Scientist: How does an antibody grip a mostly helical surface where aromatic side chains lie beside acidic ones? The target is a DUF982 domain-containing protein from the Rhizobium/Agrobacterium group.

Target: MTKGTEKEYRIISQAVQAWYRFYGDDWDDEASSFLCSAAIKLYNGGCRSTEDLATTLIGTYVGLAATRVYARSSVTLH

Starting Fv: VH: QVQLVQSGAEVKKPGSSVKVSCKASGGIFDFLSIHWVRQAPGQGLEWIGRIILILDTANYNQKFKGRATITADKSTSTAYMELSSLRSEDTAVYYCARKKLLNDYGAYYWGQGTLVTVSS VL: QIQLTQSPSSLSASVGDRVTITCSASSSVYSIYWYQQKPGKAPKAWIYYTSNLESGVPSRFSGSGSGTDYTLTISSLQPEDFATYYCQQSSSSPLTFGGGTKVEIK

Co-folded model of the target and the binder:
């Protein structure tokens, strides 16, 4: 509710939940924060359905180990 | 800057329950996890658990499973930690903590703390 | 769960001294976070992701390490640096903290 759109939050939340169900990984604050940020960016860029967003996340971020690598690389950028 | 403002100090009897609130200011409450940590007088920091808002799930340190319940109210940007069957050993300052921003790799922001005293 | 062992548990040093605090993890972690806590206050974020200083942290502080072995160093101890320093990991649930290192100024 504090974000202004309940539908946007629901779509992003459901897509991230689908990613976790697919890989069976535990939540990691840093990697998961990166994943959520990526999901928001994709949604704002036109990926507006839960199914398309989830499919894209699952195909791009292959498990928590790979996602941690992306998150760590983001921290080291200038 | 995001602030975490906790409810006031409480004095409780053994066997009762306490519910501590943690209100976040900021527009990204719903995407971040909220952690609860306590510190007994003169002791170190002990993780109680967390609520993962985007997954609508909570996880607990095994030590507190069955006694701790962590919830949140997204409409008020407030997280809650309830600890039941209180004992004198539960006397501590209880903190909430979370990341500052989404995609933030910094350390956690902490609330000011809530002293819970359990005494007969 | 990953246990973090800080060493030393306490130390006393003079202004200007170089101080090193170690944090050893029972298994490999991706990074370590450091907090400064003064009496009666909540812990303050100090160093994140092993080596990055939080905003407002003096450059005399540094962090390093990898795998299981991490350090916080103060190159020239100042009177305002007396505090307890905690390391923390979030690589594995539950979040765990080191036991703390109390730094006292002589």
């Amino acid at each position: 509710m504090t974000k202004g759109t309940e539908k946007e939050y629901r779509i992003i939340s459901q897509a991230v939940q689908a990613w976790y169900r697919f890989y069976g990984d535990d939540w990691d604050d840093e990697a998961s924060s990166f994943l959520c940020s990526a999901a928001i960016k994709l949604y704002n860029g036109g990926c507006r359905s839960t199914e398309d967003l989830a499919t894209t996340l699952i195909g791009t971020y292959v498990g928590l180990a790979a996602t941690r690598v992306y998150a760590r690389s983001s921290v080291t950028l200038h | 800057q995001v602030q975490l403002v906790q409810s006031g100090a409480e004095v409780k009897k053994p066997g009762s329950s306490v519910k501590v609130s943690c209100k976040a200011s900021g527009g990204i409450f719903d995407f971040l996890s909220i952690h609860w940590v306590r510190q007994a007088p003169g002791q170190g920091l002990e993780w109680i658990g967390r609520i993962i808002l985007i997954l609508d799930t909570a996880n607990y340190n095994q030590k507190f499973k069955g006694r701790a319940t962590i919830t949140a109210d997204k409409s008020t940007s407030t997280a809650y930690m309830e600890l039941s069957s209180l004992r004198s050993e539960d006397t501590a300052v209880y903190y909430c903590a979370r990341k500052k921003l989404l995609n933030d790799y910094g350390a956690y922001y902490w609330g000011q703390g809530t002293l819970v005293t359990v005494s007969s | 769960q990953i246990q973090l062992t800080q060493s030393p548990s306490s130390l006393s040093a003079s202004v200007g001294d170089r101080v090193t605090i170690t944090c050893s993890a029972s298994s490999s972690v991706y990074s370590i976070y450091w907090y400064q806590q003064k009496p009666g206050k909540a812990p303050k974020a100090w160093i994140y992701y092993t080596s990055n200083l939080e905003s407002g942290v003096p450059s005399r502080f540094s962090g390093s390490g990898s795998g299981t072995d991490y350090t916080l160093t103060i190159s020239s101890l100042q009177p305002e640096d007396f505090a307890t320093y905690y390391c923390q990991q979030s690589s594995s649930s539950p979040l765990t903290f080191g036991g703390g290192t109390k730094v006292e100024i002589k």

Colleague: Greasy surfaces favor burial, while buried acids need polar partners. Every structure and binding change here comes from a model's prediction, not from measurement. H: and L: mark the antibody's heavy and light chains, each numbered sequentially; unprefixed residues are the target's.

Scientist: What about H:D30M, H:I54Y, H:N103H and L:S90E together? H:D30 has no steady partner, H:I54 touches S13, V16, Q17 and W27, H:N103 meets S33 and S37, and L:S90 hydrogen-bonds to E30.

Colleague: This mutant ranks lower than the start, our reference until something outranks it. No reliable pose emerges. Placing an acid beside E30 may hurt, but the replacements cannot be separated.

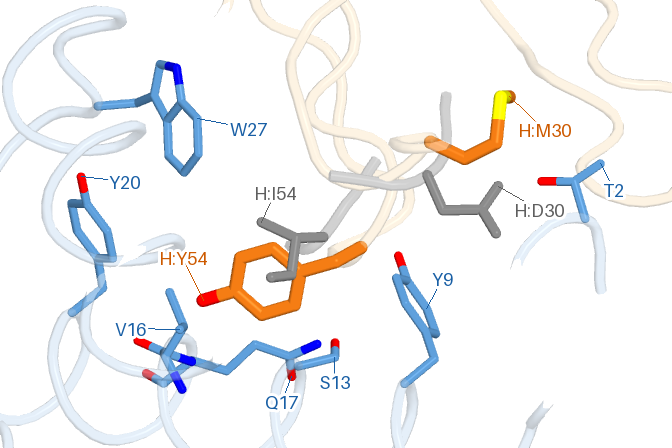
H:I54Y and H:D30M overlaid on the reference pose near Y9, S13 and W27, with old side chains gray, new ones orange and target residues blue. Each close-up shows one of several predicted models, with close polar atoms joined by dashes; some don't hold up in repeat predictions, and the text doesn't count them.

Scientist: And H:I52Y, where isoleucine rests against W27?

Colleague: Predicted affinity is far lower. The pose is uncertain, but the ring is plausibly too bulky here.

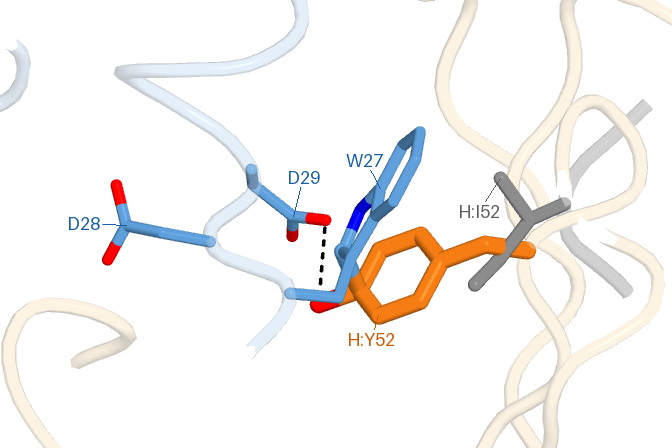
H:I52Y beside W27, D28 and D29.

Scientist: Take H:I54F, in that patch around V16, with L:E54M, which has no regular contact.

Colleague: It is predicted to bind far worse, with no dependable pose. Both mutants with a ring replacing H:I54 lose, hinting at limited room, though neither isolates that position.

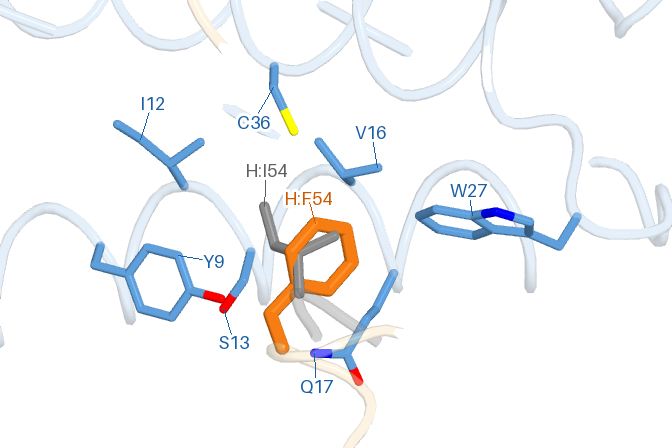
H:I54F near S13, V16, Q17 and W27.

Scientist: How about H:D30S with H:L32Y? The leucine only grazes S33.

Colleague: The pair is predicted to weaken binding. The structure is too uncertain to say why.

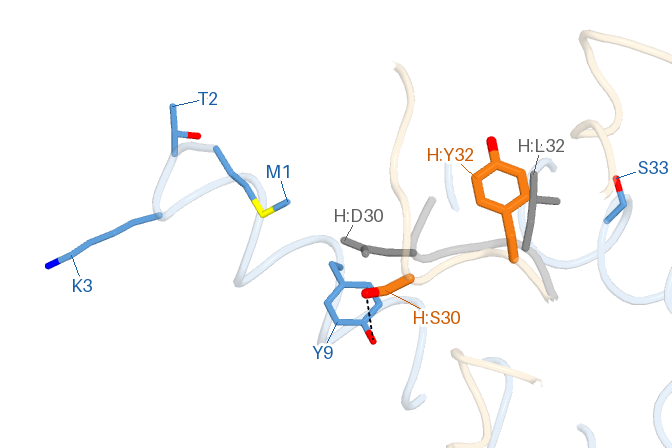
H:D30S and H:L32Y with M1, Y9 and S33.

Scientist: H:L55 lies against Q17 and W27. What does H:L55Q do?

Colleague: It ranks higher and becomes the reference. Glutamine just brushes Y20 and W27, while L:Y49 gains contact with E30 and H:Y105 leaves E30 and A71. A neutral polar group may suit this edge, though the contacts offer no clear explanation.

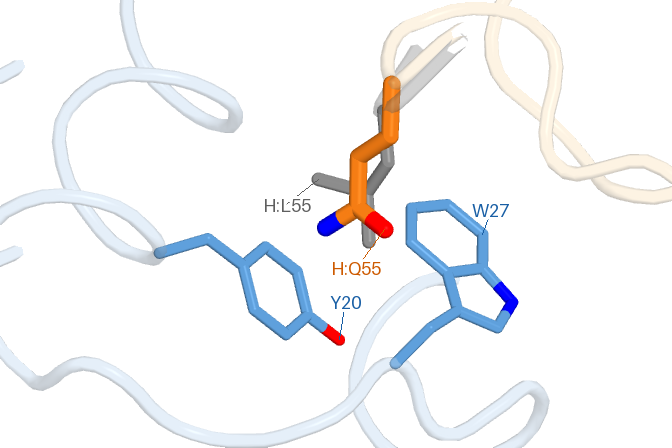
H:L55Q near Y20 and W27, with the old binder overlaid on the new pose.

Scientist: And H:K100D with L:P94V? The lysine's backbone hydrogen-bonds to S33; the proline has no lasting contact.

Colleague: This mutant is predicted to bind far more tightly, and both replacements carry forward. H:D100 skims S33 and L:V94 stays unengaged, but the pose shifts. H:L101 gains W27 and a backbone bond to S33, and H:L102 reaches Y9, while H:F29 leaves Y9 and L:S91 releases R68. The benefit may be indirect, through reseating the third heavy-chain loop.

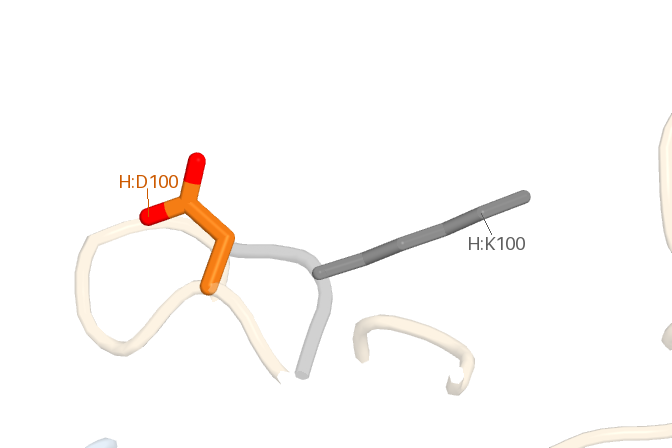
H:K100D, with the old binder overlaid on the new pose.

Scientist: What of H:S33Y with H:L101P? The serine hydrogen-bonds to D29, and the leucine covers W27, D29 and S33.

Colleague: It ranks far lower. Tyrosine leans on W27 and D29, but proline hardly reaches S33 and C36. Proline lacks an amide hydrogen and restricts the backbone, which could explain the lost bond to S33; the tyrosine's bulk may contribute too.

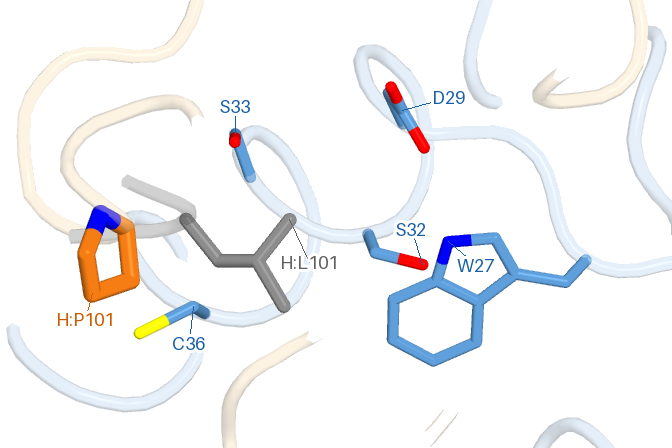
H:L101P with W27, D29, S33 and C36.

Scientist: Consider H:F31I, H:L102F, H:Y105S and L:S93G. H:F31 nestles among Y9, I12, S13 and C36, H:L102 touches Y9, H:Y105 meets R72, and L:S93 grazes W27.

Colleague: Predicted affinity is much lower. H:F102 takes over Y9, I12 and C36, but H:I31 and L:G93 make only glancing contacts, and H:S105 has no steady one. H:L101 and H:D104 lose their backbone bonds to S33, suggesting that a relocated ring cannot compensate for a disturbed loop.

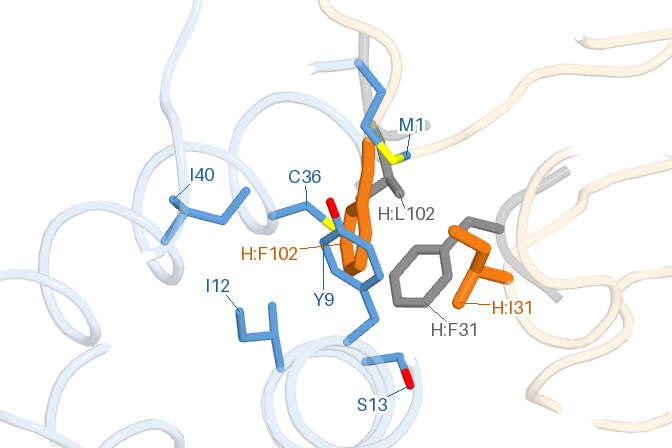
H:L102F and H:F31I near Y9, I12, S13 and C36.

Scientist: What happens with H:I52D and H:Q55D, where both old residues touch W27?

Colleague: The mutant is predicted to bind far more weakly. Neither aspartate holds a contact, the pose moves, H:F31 leaves Y9 and I12, and H:S33 loses D29. The acids flanking W27 may repel the added charge.

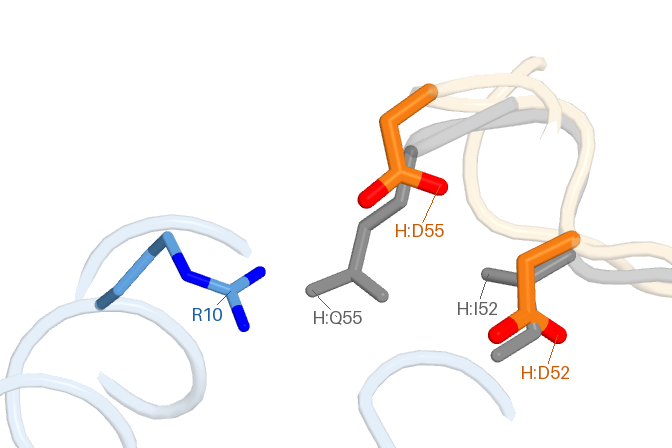
H:Q55D and H:I52D with R10, the old binder overlaid on the new pose.

Scientist: And H:Y108F with L:Y49D? H:Y108 hydrogen-bonds to D29, while L:Y49 lies against E30 and R72.

Colleague: That is predicted to bind worse. Phenylalanine only skims D29 and the aspartate has no stable partner. H:R50 gains a salt bridge to D29, but L:S92 loses its bond to D28. Either the missing hydroxyl or an acid near E30 could be responsible.

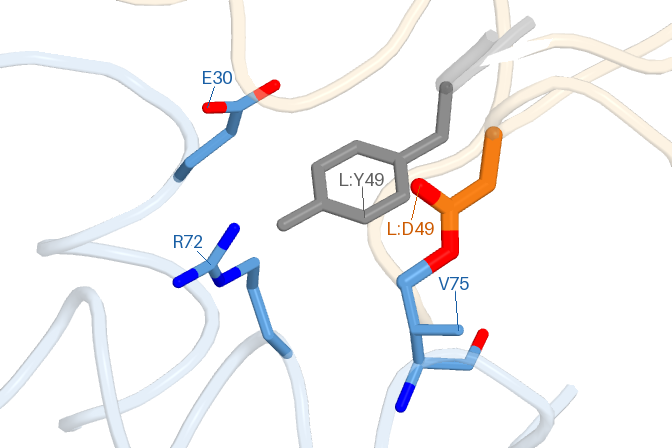
L:Y49D with E30, R72 and V75.

Scientist: What about H:I52D alone, against W27?

Colleague: Predicted affinity is essentially unchanged, so the reference stays. Aspartate still contacts W27, and H:Q55 reaches Y20. Size seems to matter more here than greasiness, and the double aspartate's loss probably reflects H:Q55D or the combined charges.

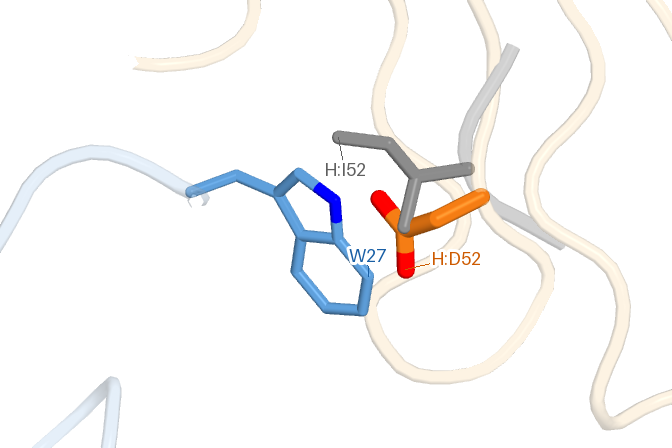
H:I52D beside W27.

Scientist: How do H:S33R and L:Y33F fare? The old residues hydrogen-bond to D29 and E30, respectively.

Colleague: They are predicted to weaken binding greatly. Arginine touches W27 and forms a salt bridge with D29, but phenylalanine lets go of E30. The pose shifts, H:H35 and H:K99 lose D29, and H:D104 loses its bond to S33. A new salt bridge apparently cannot repay the disrupted network.

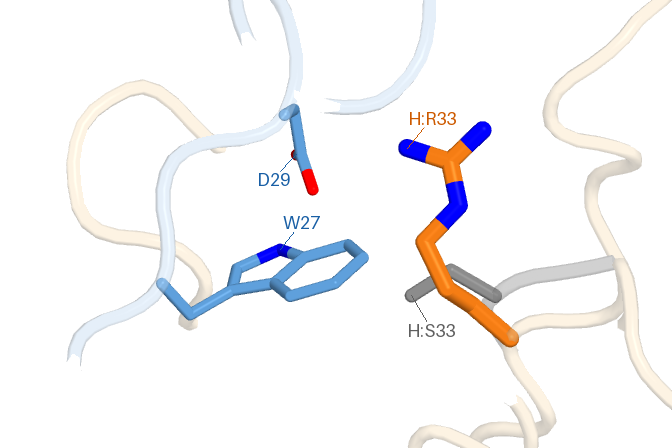
H:S33R with W27 and D29.

Scientist: And H:Y105D with L:I32V? The tyrosine rests on R72; the isoleucine has no steady partner.

Colleague: It ranks about level, and neither replacement is kept. Neither new residue engages the target, and H:D104 loses its bond to S33. The tyrosine's contact with R72 seems to contribute little.

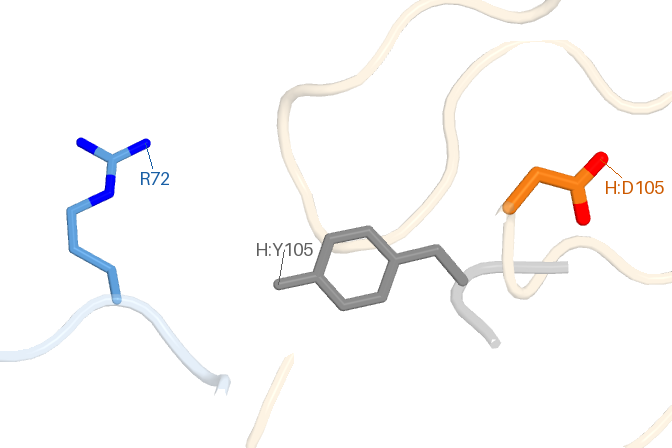
H:Y105D near R72.

Scientist: Take H:S33V, H:L53P, H:D104I and H:Y105F. H:S33 bonds to D29, H:L53 is unengaged, H:D104 contacts S33 and S37 and pairs with R72, and H:Y105 also touches R72.

Colleague: This mutant is predicted to bind better and becomes the reference. H:V33 meets W27, H:I104 keeps the backbone bond to S33 while covering F34 and S37, and H:F105 settles against A71, S74, V75 and H78. H:P53 remains unengaged. Elsewhere, H:R50 gains a salt bridge to D29 and H:L101 reaches C36. Broader nonpolar packing plausibly outweighs the lost R72 contacts, though this comparison credits no single replacement.

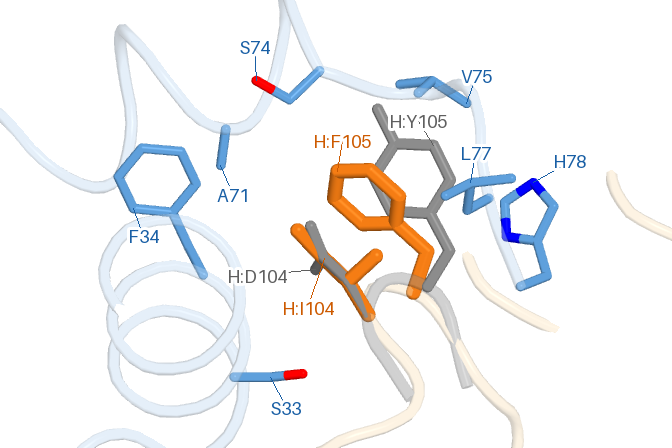
H:D104I and H:Y105F with S33, F34, A71, V75 and H78.

Scientist: What about H:H35N, H:K99E, H:L101M and H:I104V? The histidine and lysine contact D29, the leucine spans W27, S32, S33 and C36, and the isoleucine meets S33, F34 and S37.

Colleague: Predicted affinity is far lower, and there is no trustworthy pose. Reversing the charge beside D29 is a reasonable suspect, but any of these replacements could contribute.

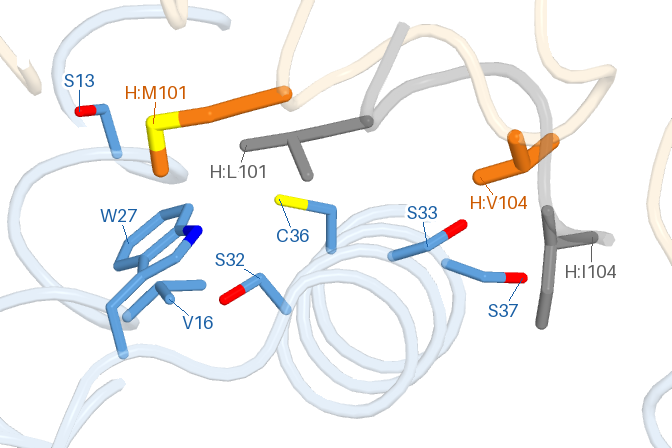
H:L101M and H:I104V near W27, S33, C36 and S37.

Scientist: And H:V33S, restoring serine where valine touches W27?

Colleague: It ranks much lower. Serine regains its bond to D29, but the pose shifts, H:R50 loses its W27 packing and D29 salt bridge, and H:L101 leaves S32. This isolates valine's value in this background, where it probably supports the neighboring contacts.

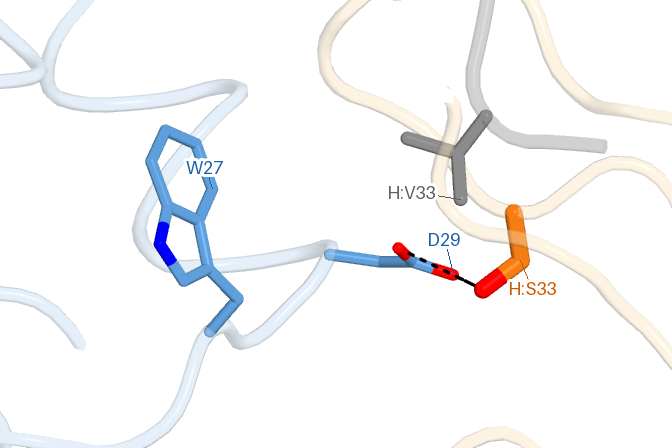
H:V33S beside W27 and D29.

Scientist: Which design ranks highest overall?

Colleague: The one carrying H:S33V, H:L53P, H:L55Q, H:K100D, H:D104I, H:Y105F and L:P94V. It is predicted to bind far better than the start, with a confidently modelled interface.

Its sequence: VH: QVQLVQSGAEVKKPGSSVKVSCKASGGIFDFLVIHWVRQAPGQGLEWIGRIIPIQDTANYNQKFKGRATITADKSTSTAYMELSSLRSEDTAVYYCARKDLLNIFGAYYWGQGTLVTVSS VL: QIQLTQSPSSLSASVGDRVTITCSASSSVYSIYWYQQKPGKAPKAWIYYTSNLESGVPSRFSGSGSGTDYTLTISSLQPEDFATYYCQQSSSSVLTFGGGTKVEIK

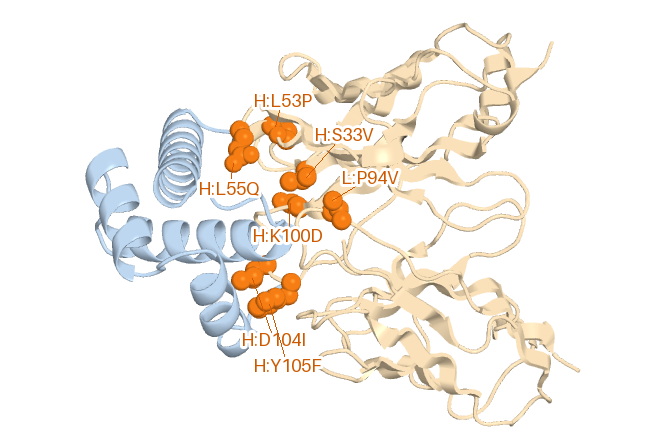
The whole final complex, with the target pale blue, the binder pale orange and side chains differing from the start as orange spheres.

Scientist: So what does this target want from a binder?

Colleague: The predictions favor compact side chains around W27, as in H:V33, H:I52, H:I54 and H:L101, with neutral H:Q55 alongside. They favor an aromatic H:F31 against Y9 and I12, and nonpolar H:I104 and H:F105 against F34 and the V75 patch, with the loop's backbone bonded to S33. The acids get polar partners: H:H35, H:R50 and H:Y108 for D29, with H:K99 nearby, and the hydroxyls of L:S31, L:Y33 and L:S90 for E30.

They disfavor rings replacing H:I52 or H:I54, serine or bulky residues replacing H:V33, proline at H:L101, paired acids beside W27, new acids facing D29 or E30, and removing the tyrosine hydroxyls that bond to them. Much of this rests on grouped replacements, so the firmest predictions are to keep H:V33 and avoid H:I52Y.